Client: The target is a group III Rrf2 family transcriptional regulator from Oxalobacteraceae.

Target sequence: MKSSRFAVAAHILVSVEYATRGGEVFLPSTAIATSVNTNPVFVRELLRKLSKAKLVLTKEGKGGGVQLARPASDINLAEIYQAVEEGPVLKHNTRSKDLCCPVSCGMDMVLDPVVSEVEGALLEILRERKLSELVNKIADKTEA

Starting minibinder: SRREENETELALFILMIHLSPEFRAIYGREERRRIRDEVRRAFVDYQRDPNSPEGRRGLRIFRERRAEFLRRLEEYRRQ

Backbone model:
């Protein structure tokens, strides 16, 4: 698992929750890029995807920035994953219909149900976890 | 702009006092809670209207807390 899209998106959302909790403030995108210590262009791409998935609200201009679109207790990790990841974790040759050979077609028929089952299990695990749990676990770890 | 710079610095400080292990090492649990609440209120007041009495007070509070933290952080690192 070398993709940092989900991890960075989770970091962004945790940062937004901490910065905007309990008030009508917006976290500036420059502060987000600094906090996650990554390319501002990449952060902007992730914010666009999170906004499209209705996980964040953005405001332009003075006093603008980012807020959560819903309480952290109402956002599950599967929503974050689906917003920023492109396709299933287990990639296989899903473009085989353009290059259908006997072996390739056979492998797709055998593997497709397995990939679907794994993806479904992954999403079920993530769906049971809330963004608020990440926020709280970080607080617990650092409170010890 | 000055407003944007101050808002960014304030927001970064809020993130630091929530996520930094050094902040947790330096301040006790109740003191951390009080500082976090105070700085969050400062951010809200400043972002709403930086030129209001509340906004000006918020910026002052943030700067004082940041200066105190940086001083204590320096002392902490000497140990």
């Amino acid at each position: 698992m070398k993709s940092s899209r989900f991890a960075v998106a989770a970091h962004i959302l945790v940062s937004v929750e901490y910065a905007t909790r309990g008030g009508e403030v917006f976290l500036p995108s420059t502060a987000i890029a600094t906090s996650v210590n990554t390319n501002p262009v990449f952060v902007r791409e992730l914010l666009r995807k999170l906004s499209k998935a209705k996980l964040v609200l953005t405001k332009e201009g003075k006093g603008g920035g980012v807020q959560l679109a819903r309480p952290a207790s109402d956002i599950n990790l599967a929503e974050i994953y689906q917003a920023v990841e492109e396709g299933p974790v287990l990639k296989h040759n899903t473009r085989s219909k353009d290059l259908c050979c006997p072996v390739s077609c056979g492998m797709d028929m055998v593997l497709d149900p397995v990939v679907s089952e794994v993806e479904g299990a992954l999403l079920e695990i993530l769906r049971e976890r809330k963004l608020s749990e990440l926020v709280n676990k970080i607080a617990d770890k650092t409170e010890a | 702009s000055r407003r944007e710079e101050n808002e960014t610095e304030l927001a970064l400080f809020i993130l630091m006092i929530h996520l930094s292990p050094e902040f947790r090492a330096i301040y006790g649990r109740e003191e951390r809670r009080r500082i976090r609440d105070e700085v969050r209120r400062a951010f809200v007041d400043y972002q709403r209207d930086p030129n209001s009495p509340e906004g000006r007070r918020g910026l002052r509070i943030f700067r004082e807390r940041r200066a105190e933290f940086l001083r204590r952080l320096e002392e902490y690192r000497r140990q």

Consultant: All structures and outcomes here are computational predictions, not experimental measurements.

Client: What does L to R at binder position 70 do?

Consultant: It scores level with the starting design, which remains the incumbent. Neither side chain at this helix 4 site makes a steady contact with the target.

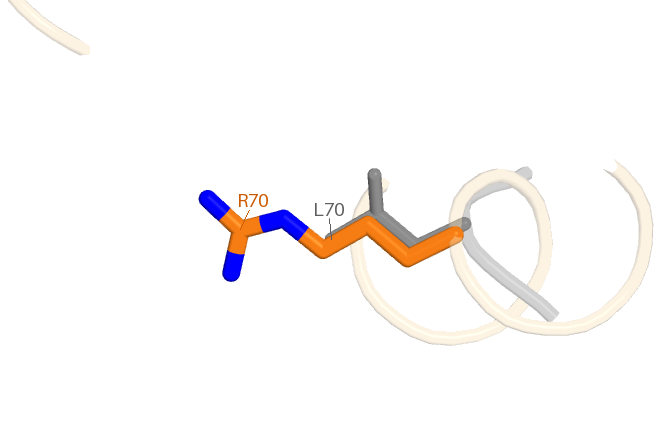
L to R at position 70, with the old side chain gray and the new one orange; target residues, blue in close-ups, are too distant to appear. Throughout, dashed lines are the polar contacts of just the one model drawn; the description keeps to bonds found in a majority of the models.

Client: What about L to M at position 15, R to F at 32 and R to L at 40 together?

Consultant: The calculation disfavors them. In the incumbent, binder L15 rests against target S15, R32 grazes target E143, and R40 hydrogen-bonds to the target backbone at Y18 and R21. A leucine side chain cannot make those bonds, but the variant has no reliable placement, and no single mutation can be blamed.

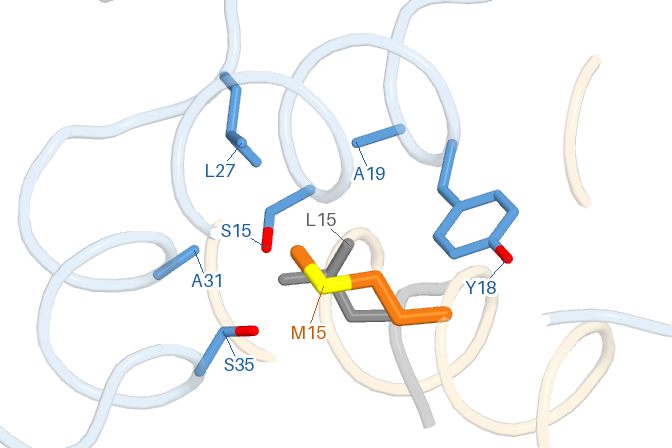
L to M at position 15, near target S15, Y18 and A19.

Client: And Q to R at position 47?

Consultant: That scores below the incumbent. Binder Q47, on helix 3, lies against target V25, F26 and G63 and hydrogen-bonds to the F26 backbone. With arginine the binding geometry becomes uncertain, perhaps because a longer, charged side chain fits these loops poorly.

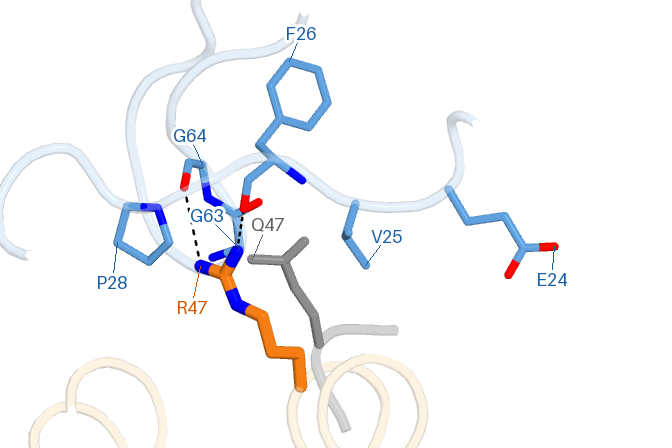
Q to R at position 47, near target V25, F26 and G63.

Client: How does H to N at position 18 fare?

Consultant: It roughly ties and is not kept. In this binder loop, asparagine touches target Y18 as histidine does, and adds a backbone hydrogen bond to target T142 without evident benefit.

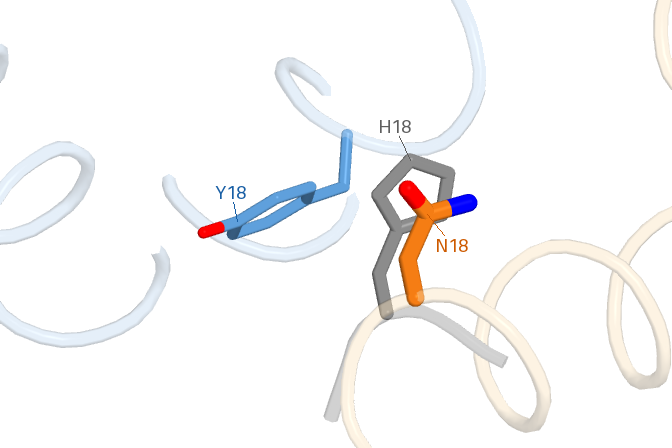
H to N at position 18, beside target Y18.

Client: What about Q to Y at position 47?

Consultant: It is disfavored. The variant cannot be placed with confidence, and a bulky ring may be unable to reproduce glutamine's bond to the target F26 backbone.

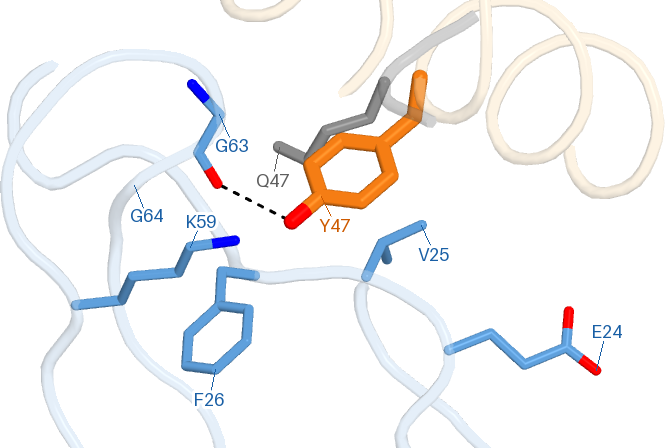
Q to Y at position 47, near target V25, F26 and G63.

Client: What comes of M to E at position 16, R to E at 57 and L to R at 70?

Consultant: This variant scores above the incumbent and replaces it, carrying all three mutations forward. These sites on helices 1 and 4 have no steady target contact before or after, though binder R40 gains a hydrogen bond to the target A19 backbone. The contacts leave the cause unclear, and the mutation at 70 is neutral by itself.

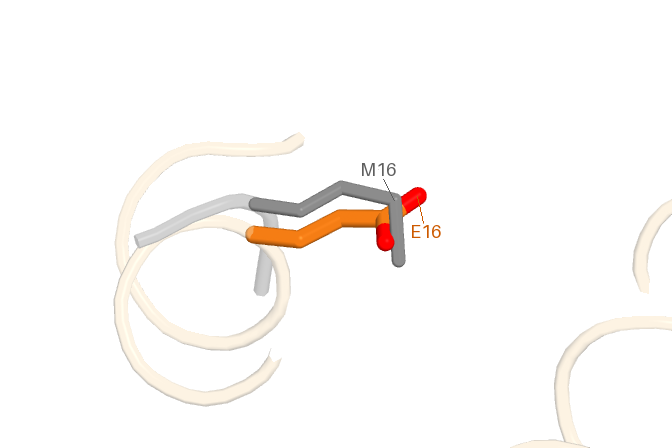
M to E at position 16, with no target residue close enough to show.

Client: And E to Y at position 7?

Consultant: The calculation strongly disfavors it. Binder E7, on helix 1, only brushes target P28 and G63, yet tyrosine leaves the complex without a dependable arrangement. The ring may crowd this edge, or the negative charge may matter.

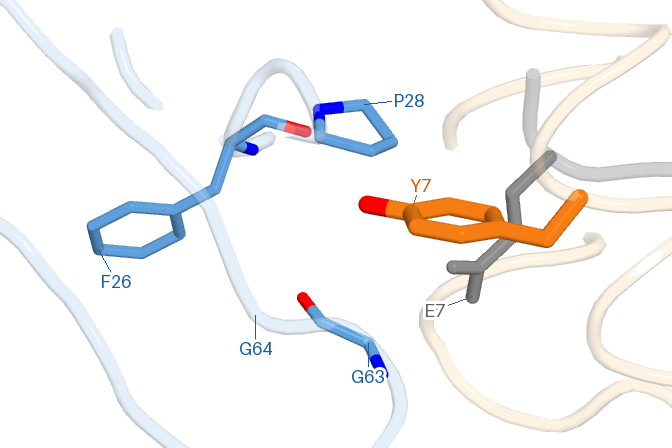
E to Y at position 7, near target P28 and G63.

Client: What does F to L at position 43 do?

Consultant: It scores far below the incumbent. Leucine on helix 3 still meets target V25. Binder R24 gains contact with target K141 and R32 forms a salt bridge with target E143, while R40 loses its bond to target A19. Possibly the broad aromatic ring covers this nonpolar patch better than leucine can.

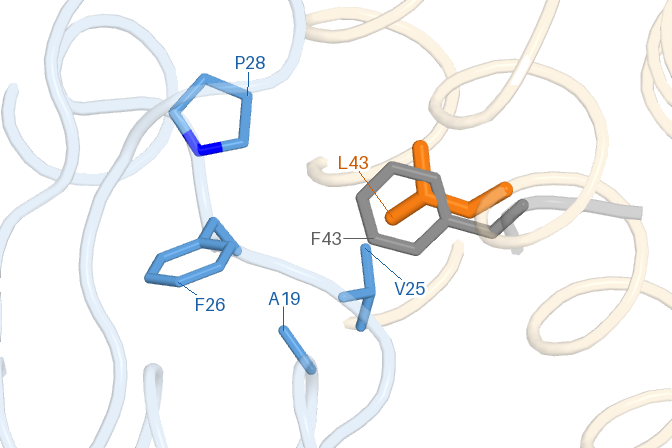
F to L at position 43, near target V25, F26 and P28.

Client: And E to R at position 64?

Consultant: The result is essentially unchanged, so the incumbent stays. The charge reverses on helix 4, where neither residue steadily engages the target.

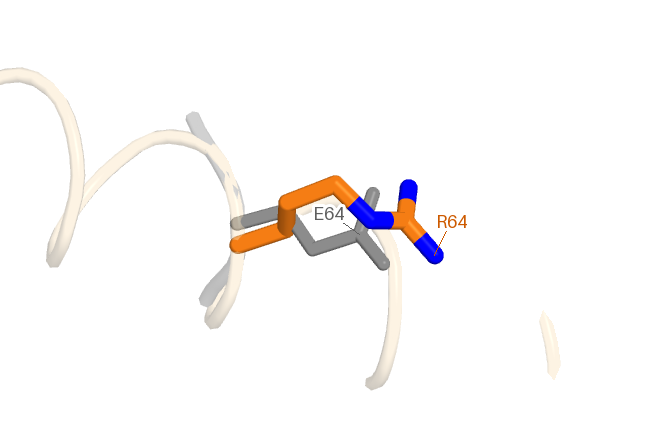
E to R at position 64, with no target residue near enough to draw.

Client: How about Q to H at position 47?

Consultant: It is heavily disfavored. Histidine still touches target V25 and G63, but leaves F26 and bonds to the G63 backbone instead. Binder R3 also loses target K62. With arginine and tyrosine disfavored too, glutamine's flexible amide seems particularly suited to reaching the target F26 backbone.

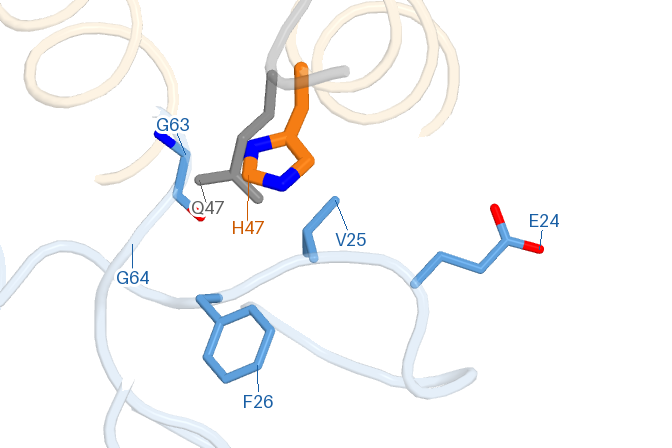
Q to H at position 47, near target V25, F26 and G63.

Client: What about V to I at position 44?

Consultant: It scores on a par with the incumbent and is not adopted. The larger helix 3 side chain keeps target V25 and reaches G23, while binder R32 bonds to the target T142 backbone. These extra contacts bring no clear advantage.

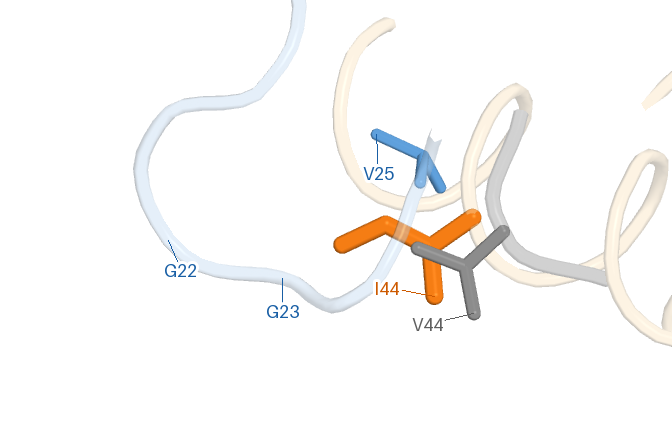
V to I at position 44, near target G22, G23 and V25.

Client: And T to L at position 8?

Consultant: That variant scores below the incumbent. Leucine on helix 1 preserves contact with target T30 and A31, but lacks the hydroxyl for threonine's hydrogen bond to T30, a plausible cause. Binder R40 also loses its bond to target A19.

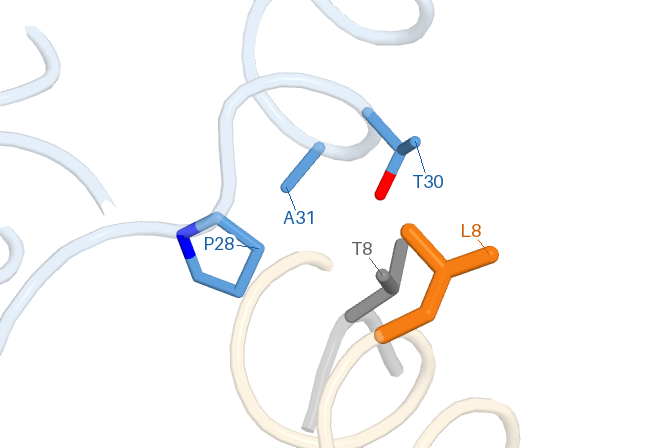
T to L at position 8, near target P28, T30 and A31.

Client: What happens with T to Y at position 8, A to L at 11 and H to Y at 18?

Consultant: The combination is strongly disfavored. No trustworthy placement remains. In the incumbent, binder T8 bonds to target T30, A11 skims target L27, P28 and A31, and H18 meets target Y18. All three side chains grow, so crowding is plausible, but their effects cannot be separated.

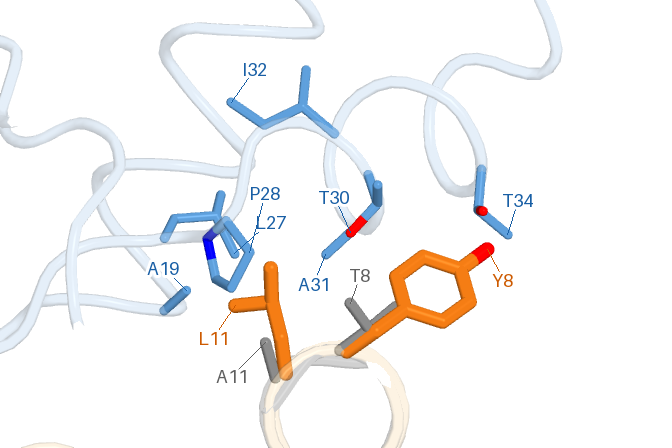
T to Y at position 8 and A to L at 11, overlaid on the earlier design's pose, near target L27, P28, T30 and A31.

Client: And E to K at position 7?

Consultant: Lysine scores below glutamate. It brushes target P28 and G63 just as lightly, but nearby contacts shift: binder R3 loses target K62, and Q47 loses target G63. Binder E4 and R32 gain bonds to the target backbone at G63 and T142, respectively. Since tyrosine is also disfavored, a negative charge may suit this site near the target's K62 loop.

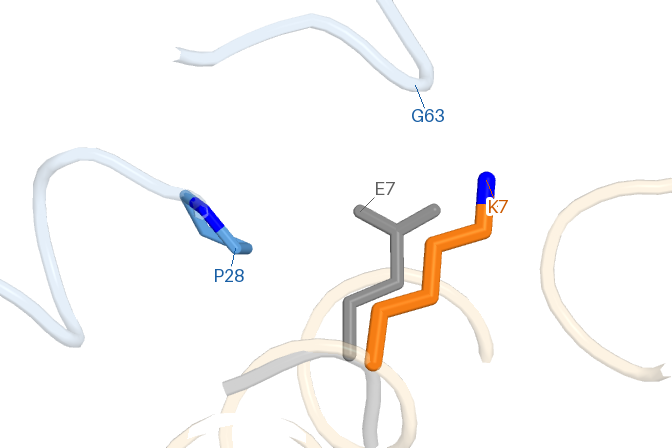
E to K at position 7, near target P28 and G63.

Client: What about L to Y at position 12, L to Q at 15 and R to N at 32?

Consultant: Together they score far below the incumbent. There, binder L12 covers target A31 and T34, L15 covers target S15 and A19, and R32 grazes the target's C-terminus. The variant's placement is unresolved. Making two contacting leucines more polar may be costly, though neither change is isolated.

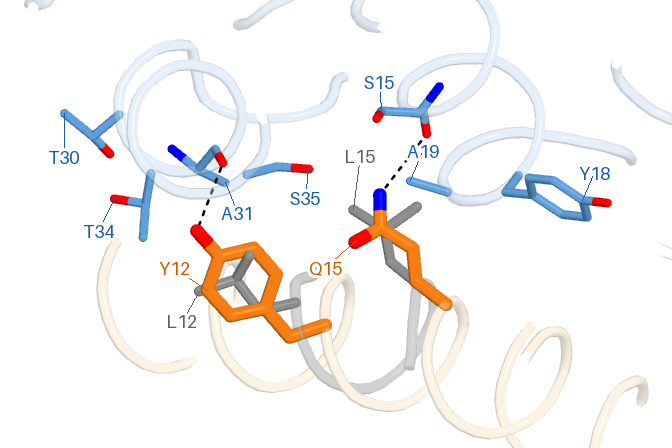
L to Y at position 12 and L to Q at 15, near target S15, A19, A31 and T34.

Client: How does H to L at position 18 fare?

Consultant: The calculation favors it, and it becomes the incumbent. Leucine keeps target Y18, reaches I138 and A139, and makes a backbone hydrogen bond to T142. Binder I14 gains target Y18 and A19, and R24 gains target K141, while L19 loses target Y18 and R40 its bond to target A19. Asparagine makes the T142 bond without benefit, so added nonpolar contact is the likelier explanation.

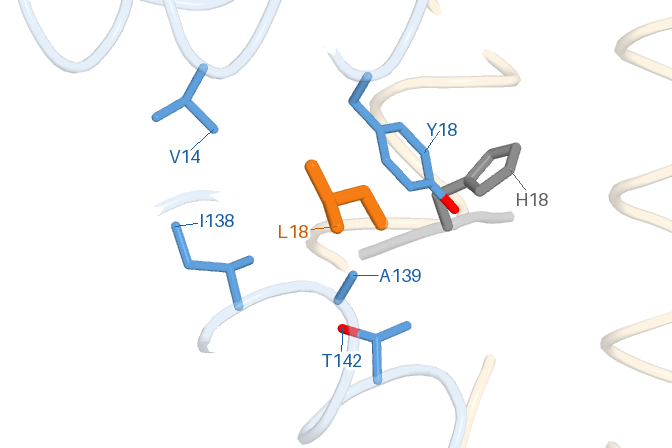
H to L at position 18, near target Y18, I138, A139 and T142.

Client: And L to G at position 15?

Consultant: Glycine scores far below leucine. This helix 1 position loses its hold on target S15 and L27. Binder I14, L18 and R24 lose target A19, A139 and K141, respectively, although L18 now leans on target T142. Removing the side chain probably leaves a cavity and may loosen the helix.

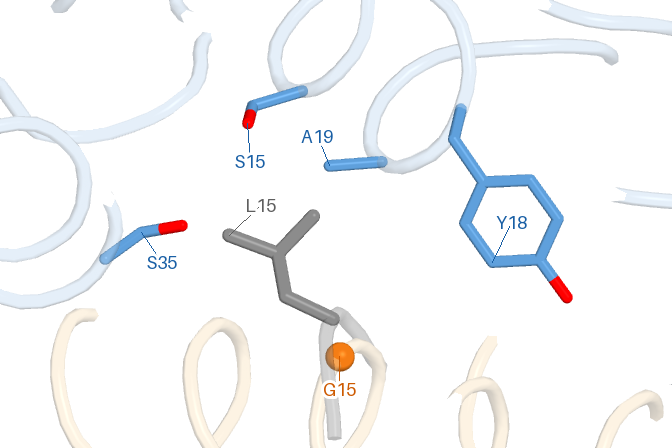
L to G at position 15, near target S15, Y18 and A19.

Client: What comes of A to E at position 11, I to M at 14 and R to L at 36?

Consultant: They are sharply disfavored. In the incumbent, binder A11 skims target L27, P28 and A31, I14 touches target Y18 and A19, and R36 forms a salt bridge with target E143. The variant has no convincing placement. A charge in the nonpolar surroundings of position 11 could be responsible, but so could the other mutations.

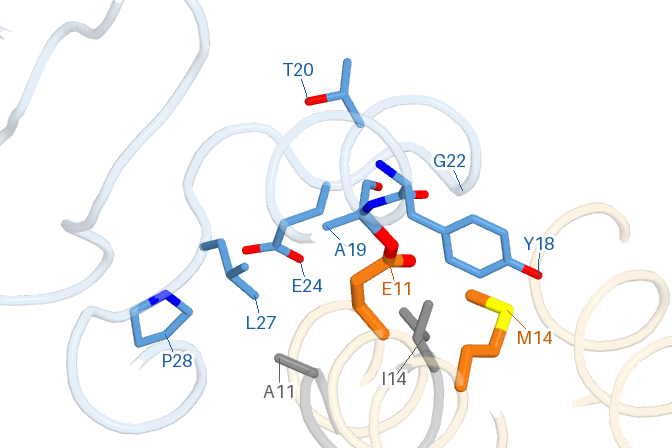
A to E at position 11 and I to M at 14, near target Y18, A19, L27 and P28.

Client: And R to D at position 36?

Consultant: It scores above the incumbent and is kept. The salt bridge from helix 3 to target E143 disappears, and aspartate only grazes target Y18. Binder L15 gains target A19, which I14 loses, and binder L19 takes over target Y18 and I138 from L18. That repacking may help, as aspartate's own contacts do not explain the gain.

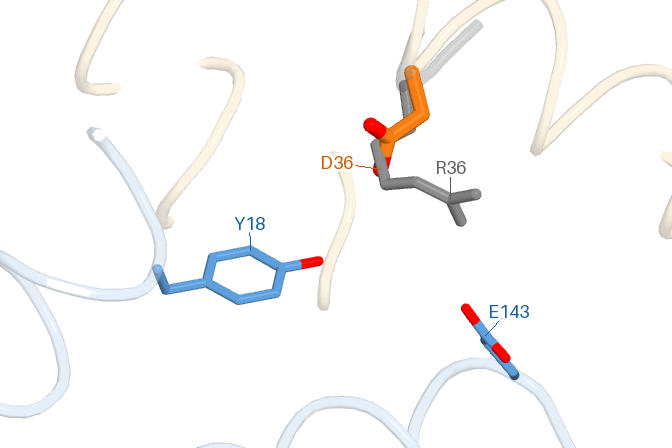
R to D at position 36, near target Y18 and E143.

Client: Which design is best overall?

Consultant: The one combining M to E at position 16, H to L at 18, R to D at 36, R to E at 57 and L to R at 70. It scores far above the start, with a confidently predicted interface.

Final sequence: SRREENETELALFILEILLSPEFRAIYGREERRRIDDEVRRAFVDYQRDPNSPEGREGLRIFRERRAEFRRRLEEYRRQ

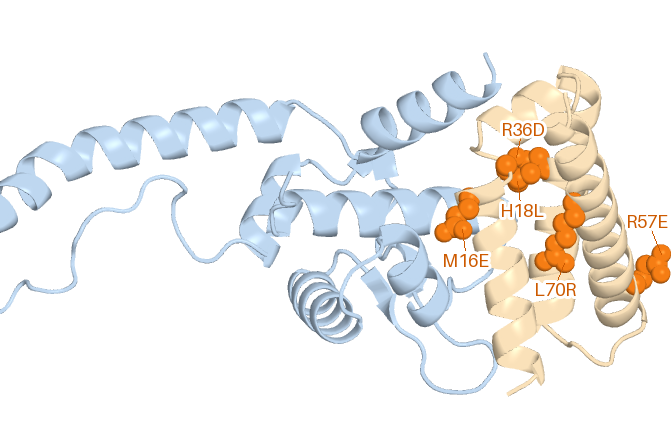
The final complex, with the target pale blue, the binder pale orange and side chains that differ from the start as orange spheres.

Client: What does this target want from a binder?

Consultant: The predictions favor a nonpolar face on helix 1, with binder L12 on target A31 and T34, I14 on target Y18, and L15 among target S15, Y18, A19 and L27. Beside them, binder T8 hydrogen-bonds to target T30. Leucine is favored at binder loop position 18, although in the final design L19 carries the contact with target Y18, I138 and T142.

On helix 3, they favor aromatic F43 and valine or isoleucine at 44 against target V25, with Q47 bonding to the target F26 backbone. Binder R29 and R32 bond to the target backbone at E143, and R40 at Y18, while aspartate is preferred to arginine at binder position 36.

The calculation disfavors glycine at binder position 15, leucine at 8 or 43, tyrosine or lysine at 7, and arginine, tyrosine or histidine at 47. Enlarging binder A11 is also suspect, though that evidence comes only from combined mutations.